# Tuning a minibinder against a Brevundimonas acyl-CoA thioesterase

The target was an acyl-CoA thioesterase from Brevundimonas, a type of enzyme that cleaves acyl groups from coenzyme A. The binding site joined an N-terminal strand to nearby helices, including the C-terminal one.

Target sequence: MPAFDTPSTPANFAFFEPLRVRWAEVDMQGVVFNPNYLVYADVAMSEYMRAIGFSGVDGLAKLGIDMFAAGASVDFRASARFDDELRLGARVERFGRTSFQPRVAVFRGDELLADVGLTYVCVAPDEPRRTVPVPDAFIAACKMMDDQAA

Starting binder, 92 residues: MKSLKELIAEVIDKAKEIARSAVQEVRENYGEFNESDKAQKLFKAFMRNLGEIILEAEEELENSDDPEEVIEKAEKQFEEEAKKFKKAIKKQ

A model of the two together, with the target as the first chain:
Amino acid sequence: MPAFDTPSTPANFAFFEPLRVRWAEVDMQGVVFNPNYLVYADVAMSEYMRAIGFSGVDGLAKLGIDMFAAGASVDFRASARFDDELRLGARVERFGRTSFQPRVAVFRGDELLADVGLTYVCVAPDEPRRTVPVPDAFIAACKMMDDQAA
Amino acid sequence: MKSLKELIAEVIDKAKEIARSAVQEVRENYGEFNESDKAQKLFKAFMRNLGEIILEAEEELENSDDPEEVIEKAEKQFEEEAKKFKKAIKKQ
């Protein structure tokens, strides 16, 4: 069962991160080994967080929270190959009370290669088993970025 | 008087208005920026700088006797960043 009813298109995103496929990321057939799409999603989300002003431990500390990945899904559409120039679109698809769901789409030109869904949970830094609400400032920053899509 | 939460929301709303206006102007005059790595870098820098101004303003609002001055300062900073973004895109 696909993770998403509607495939991503480039118009869905304001934010893009370029990435060139490296030799270490491909199998013997020259195509990206499937788990690396999760690595790409992590790269995209790291740069997304930087672009909205919440990079690294300092950014999370200013929000008074920590975050951890609770789940991931990937719809594989086509293969990326060694030396392909990709662009990684990132946005937050949904906010819950204590969680949020980024979506990262892997494109080669306009062709969708993979559509990645992530789930992050916000927790208290001193009590990582205690969930806390997604901070309003974080929600606003994500929406401010994502609203700039065409 | 307005609560801290309401003041922060006002700063964010001003940032959103300025961001949307600047991005719309860029699209109208120079086309989509989601296909150019260079344009994306300029856009990302613009958005990051807006976010940093918001965080700084939130901190200042917690300690300010004059919240209107903080909001006006942030708005001026947002407008300056929008001018830088538009100028940088034009130079490409």

Two binder helices and their connecting loop covered the site, which included the target's strand at F15 to P18, the stretch from R50 to F54, and the helix bearing M144, M145, D147 and Q148. None of these binders was made or tested, so every structure and outcome is a prediction. Each mutant carried two mutations in the binder and was compared with the running best, which changed only when beaten.

1. F43I and M47Q altered the binder's second helix, where F43 lay against target A14, M145 and Q148, and M47 against target M144 and M145. The mutant was predicted to be a far worse binder than the running best. It had no reliable placement on the target, perhaps because a smaller side chain and a polar one covered the methionines poorly.

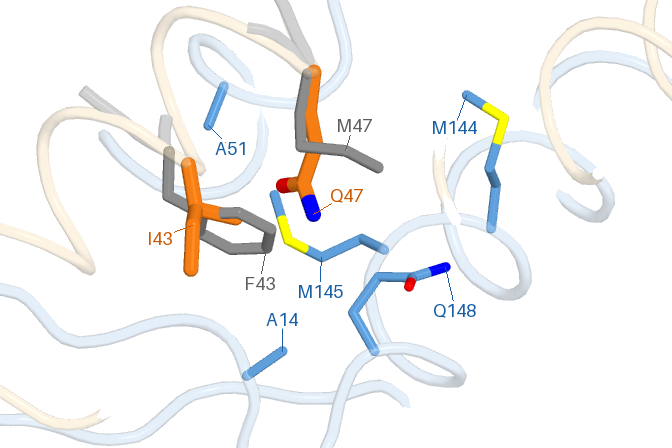
F43I and M47Q overlaid on the earlier pose near target A14, M144, M145 and Q148, with old side chains gray, new ones orange and target residues blue. Each close-up shows one of several predicted models, with close polar atoms joined by dashes; the text goes by what most predictions agree on, which may be fewer bonds.

2. R20D replaced an arginine hydrogen-bonded to the backbone of target D147, and F43A removed the ring beside target A14, M145 and Q148. Of the two designs, the running best was by far the better predicted binder. The mutant's position was uncertain. Alanine may have left a cavity, and aspartate may have repelled target D147.

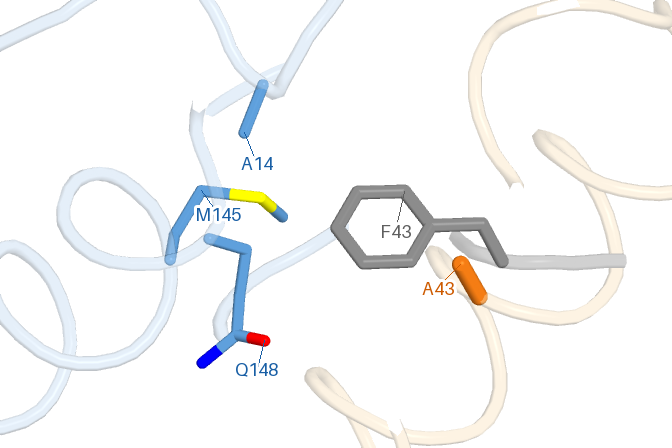
F43A beside target A14, M145 and Q148.

3. F43L changed the same ring, while K44L replaced a lysine that touched target F15 and A51, hydrogen-bonded to the target's F16 backbone and formed a salt bridge with its E17. Predicted binding was severely impaired. No dependable complex emerged. Leucine offers neither an aromatic face nor a charge, and either loss could have mattered.

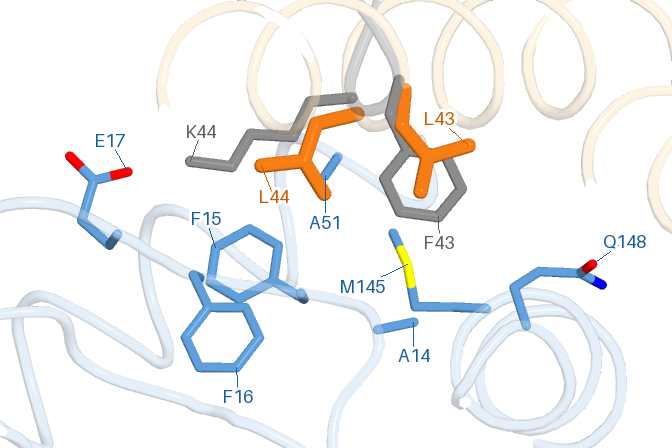
F43L and K44L overlaid on the earlier pose near target F15, E17 and M145.

4. V23Y enlarged a first-helix valine resting on target Q148, and E35D shortened a loop glutamate near the like-charged target D110. The mutant was modelled as a much worse binder than the running best. Its contacts could not be assigned, though tyrosine may have been too bulky for the valine's space.

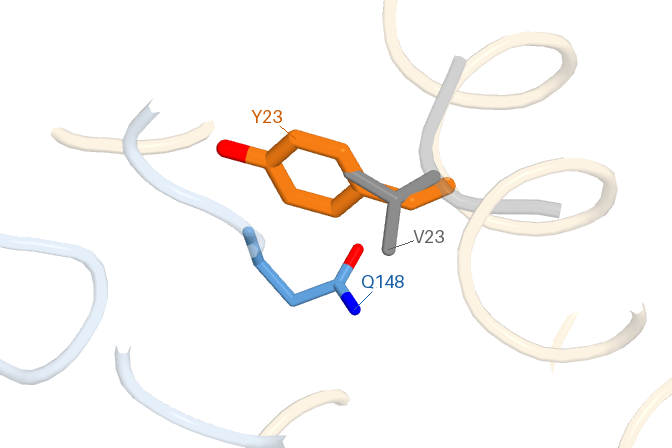
V23Y beside target Q148.

5. R27Q replaced a first-helix arginine that hydrogen-bonded to the target's Q148 backbone and touched its A150, while F43Y added a hydroxyl to the ring beside target M145. Between the two designs, the prediction strongly favored the running best. Binder Y43 kept the ring's contacts and added a hydrogen bond to the target's M145 backbone, but Q27 made no lasting contact. Burying the hydroxyl or losing the arginine may have outweighed the new bond.

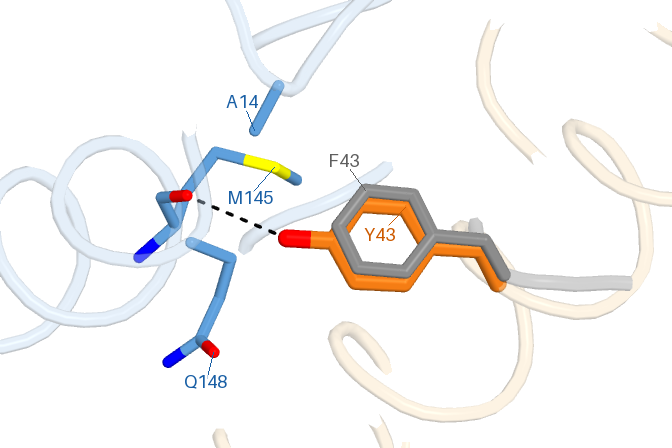
F43Y among target A14, M145 and Q148.

6. R20I removed the arginine bonded to the target's D147 backbone, and R48Y replaced a second-helix arginine that sat on target A51, near the positive target R50. Computed binding was impaired. Binder Y48 kept a backbone hydrogen bond with target A51 and reached G53, and binder E52 gained a salt bridge with target K62. However, binder I20 only grazed target Q148, so losing its polar contact may have cost more than the mutant gained.

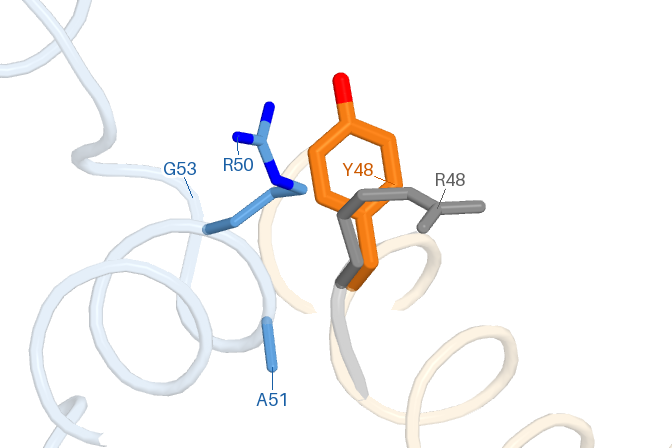
R48Y near target R50, A51 and G53.

7. K44T shortened the lysine paired with target E17, and L50F enlarged a second-helix leucine on target M144. The mutant was expected to bind far less well than the running best. Binder F50 still met target M144, and T44 still met target F15 and A51. The lysine's salt bridge and hydrogen bond were gone, suggesting that packing alone was insufficient there.

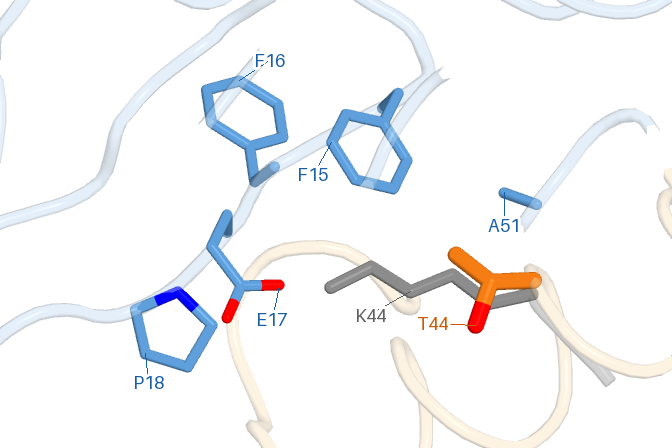
K44T near target F15, F16, E17 and A51.

8. N34R changed a loop asparagine that touched target F16 and hydrogen-bonded through its own backbone to target R87, while L55I changed a second-helix leucine on target F54. Of the two designs, the better predicted binder was the mutant, which became the running best. Both positions kept their contacts and binder R34 also reached target P10, although binder I54 left target M144. The arginine's longer reach may have helped, but its effect was not separated from that of L55I.

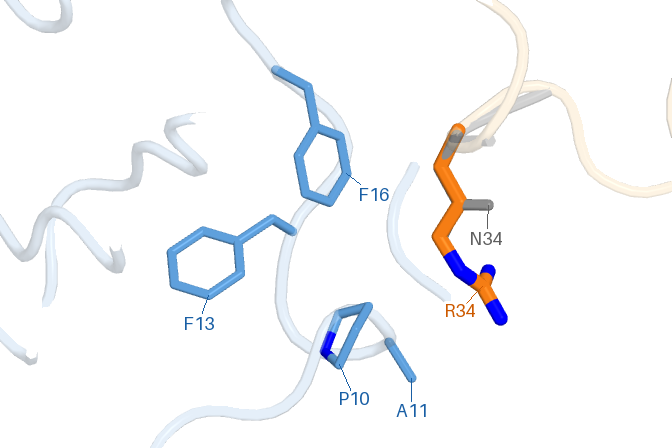
N34R near target P10, A11 and F16.

9. K16Y replaced a first-helix lysine lying on target M144, and R27F replaced the arginine bonded to the target's Q148 backbone. Predicted binding was essentially unchanged, and neither mutation was kept. Binder Y16 touched target M144 and hydrogen-bonded to D147, whose backbone gained a bond from binder R20. Meanwhile, binder F27 found no stable partner and R34 lost target P10, so gains and losses may have cancelled.

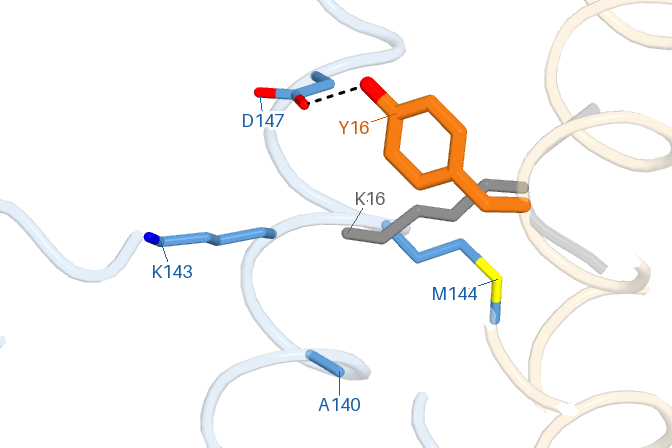
K16Y near target K143, M144 and D147.

10. K16F changed the same lysine on target M144, and F33I changed a loop residue that only brushed target A14. This mutant was predicted to bind better than the running best, and took its place. Binder F16 lay across target K143 and M144, and binder R20 gained a salt bridge with target D147. Binder I33 had no persistent contact, while D37 and R48 lost their packing against target P18 and R50, respectively. A neutral ring plausibly suited a methionine flanked by a positive charge, though F33I may have contributed.

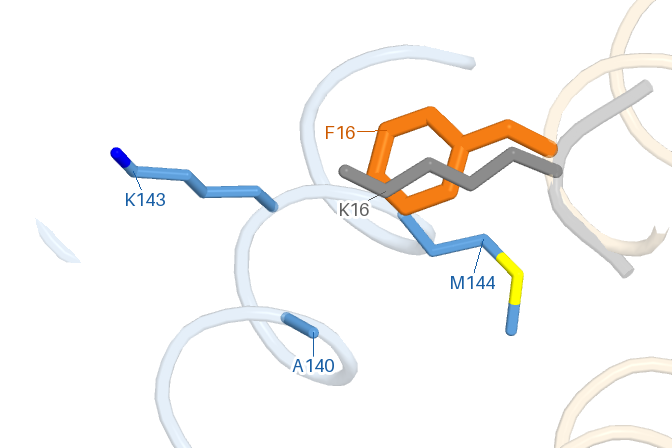
K16F near target A140, K143 and M144.

11. Q40H replaced a second-helix glutamine hydrogen-bonded to the backbones of target A14 and F16, and F43I removed the ring beside target A14, M145 and Q148. Of the pair, the running best was much the better modelled binder. The mutant found no trustworthy fit. Histidine may not have matched the amide's bonding geometry, and isoleucine may not have filled the ring's space.

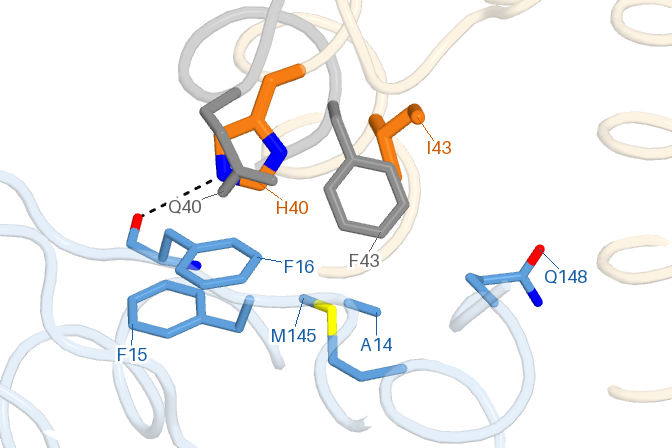
Q40H and F43I near target A14, F16, M145 and Q148.

12. L4P changed a first-helix residue outside the interface, and R34T shortened the arginine spanning target P10, A11 and F16. Computed binding stayed about level, so the running best stood. Binder T34 touched target A14 and F16, and binder D37 regained target P18, but the loop lost both its backbone bond and E35's salt bridge to target R87. The loop seemed able to trade contacts at little cost.

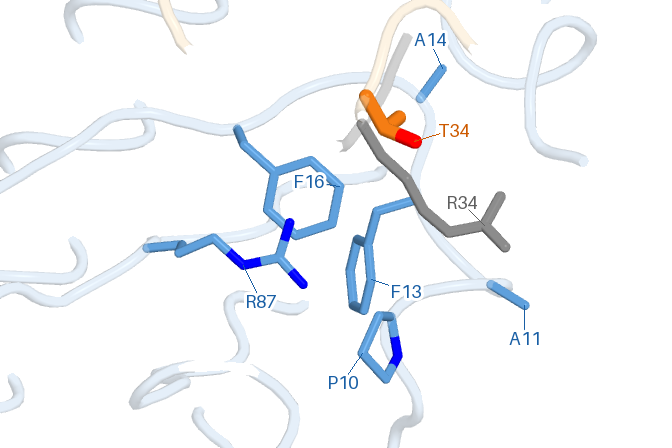
R34T near target P10, A14, F16 and R87.

13. D37R reversed the charge of a second-helix residue skimming target P18, and I55L restored the original leucine on target F54. The mutant was predicted to be about as good a binder as the running best and was not adopted. Binder R37 settled against target P18, R48 regained target R50, and L55 kept target F54. That phenylalanine apparently accepted either isomer, hinting that N34R mattered more in mutant 8.

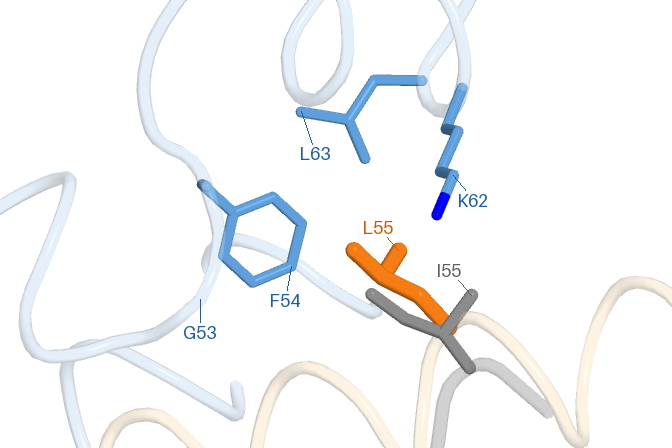
I55L near target G53, F54, K62 and L63.

14. A19V enlarged a first-helix alanine against target M144, and K44F replaced the lysine bridging to target E17. Between the two designs, predicted binding heavily favored the running best. The mutant could not be placed reliably. Phenylalanine cannot make the lysine's polar bonds, and valine may have crowded the methionine.

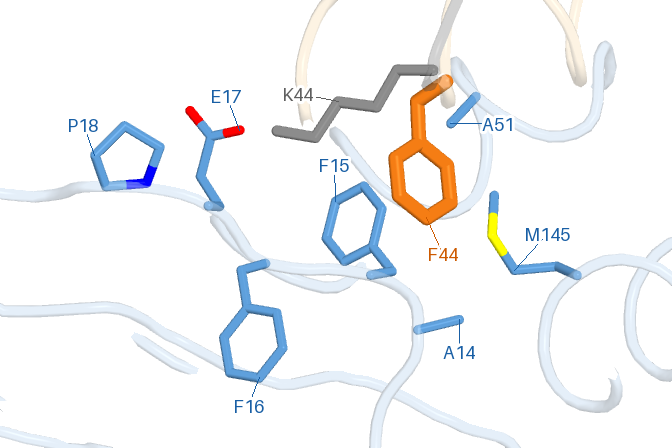
K44F overlaid on the earlier pose near target F15, F16, E17 and A51.

15. K44N changed that lysine again, and M47L replaced the methionine resting on target M144 and M145. Modelled binding was greatly impaired, with no clear arrangement for the complex. Asparagine is polar but uncharged and was probably too short, while branched leucine may have fitted less well than flexible methionine.

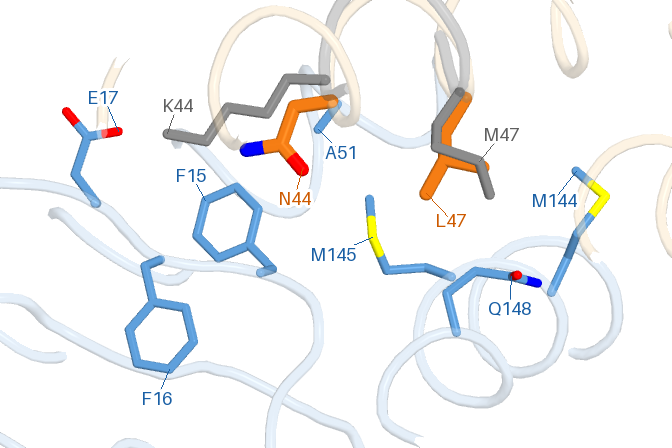
K44N and M47L overlaid on the earlier pose near target E17, M144 and M145.

16. R20H and K44Y replaced the salt-bridge partners of target D147 and E17, respectively. The mutant was predicted to be a far poorer binder than the running best. Binder Y44 retained the packing and the hydrogen bond to the target's F16 backbone, but H20 scarcely reached target D147 and Q148. Binder F16 gained target A140, while the loop lost its links to target P10 and R87. The missing charge pairs were a likely cause.

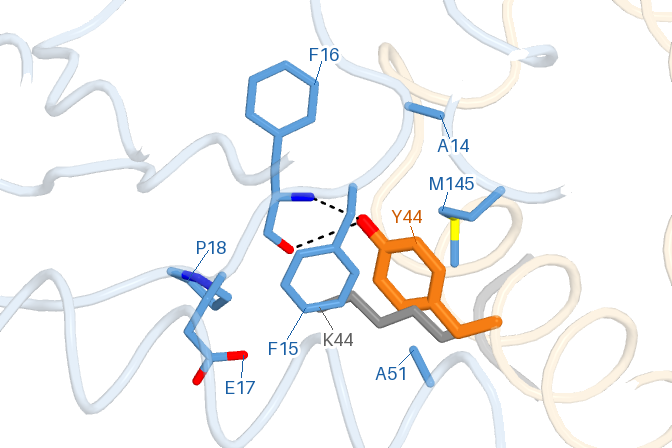
K44Y near target F15, F16, E17 and A51.

17. K44I replaced the lysine paired with target E17, and E58D shortened a second-helix glutamate that just grazed target A137. Of the two designs, the running best was the better computed binder by a wide margin. The mutant's contacts were unresolved, but losing the lysine's charge seemed likelier to matter than trimming a peripheral residue.

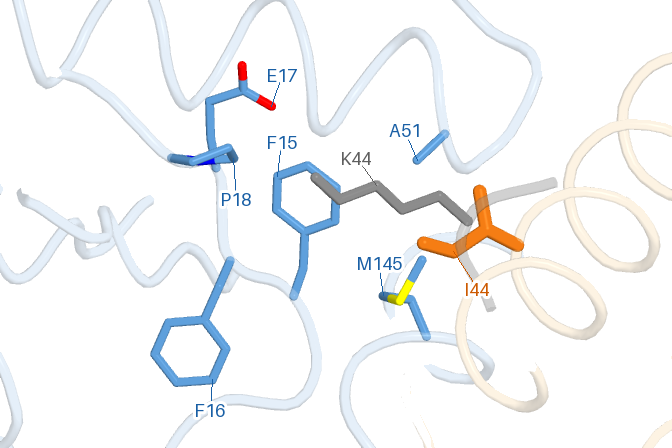
K44I near target F15, F16, E17 and A51.

The best design overall was mutant 10, which carried K16F, F33I, N34R and L55I. It was predicted to bind better than the starting design, with a confidently modelled interface.

Final sequence: MKSLKELIAEVIDKAFEIARSAVQEVRENYGEIRESDKAQKLFKAFMRNLGEIIIEAEEELENSDDPEEVIEKAEKQFEEEAKKFKKAIKKQ

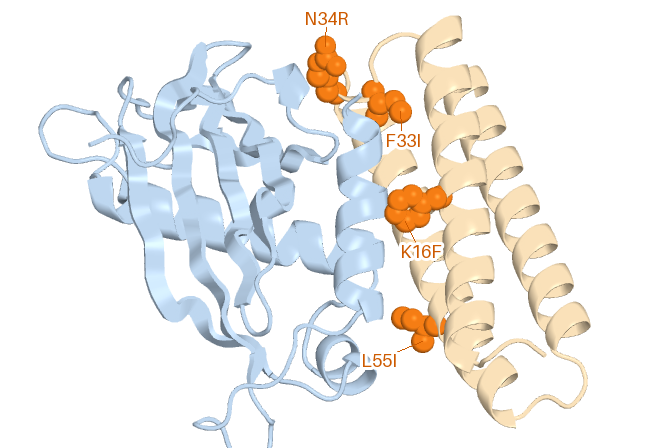
The final complex, with the target pale blue, the binder pale orange and the side chains changed from the start as orange spheres.

For this target, the predictions favored a second helix with phenylalanine at binder position 43, against target A14, M145 and Q148, and lysine at 44, reaching target E17 and the F16 backbone. Every mutant that altered either fared far worse, although each also carried another mutation. Binder Q40 supplied hydrogen bonds to the target backbone and M47 covered the target's methionines. Both looked worth keeping, but they were changed only alongside position 43 or 44.

Around that core, the predictions favored a neutral ring at binder position 16 over target K143 and M144, arginine at 20 facing target D147, and isoleucine or leucine at 55 on target F54. Binder positions 34 and 37 were more forgiving, with arginine or threonine serving at 34. Extra bulk at binder positions 19 and 23 looked risky, on thinner evidence. Above all, the predictions argued against shrinking or hydroxylating the binder's ring at 43, or removing its positive charge at 44.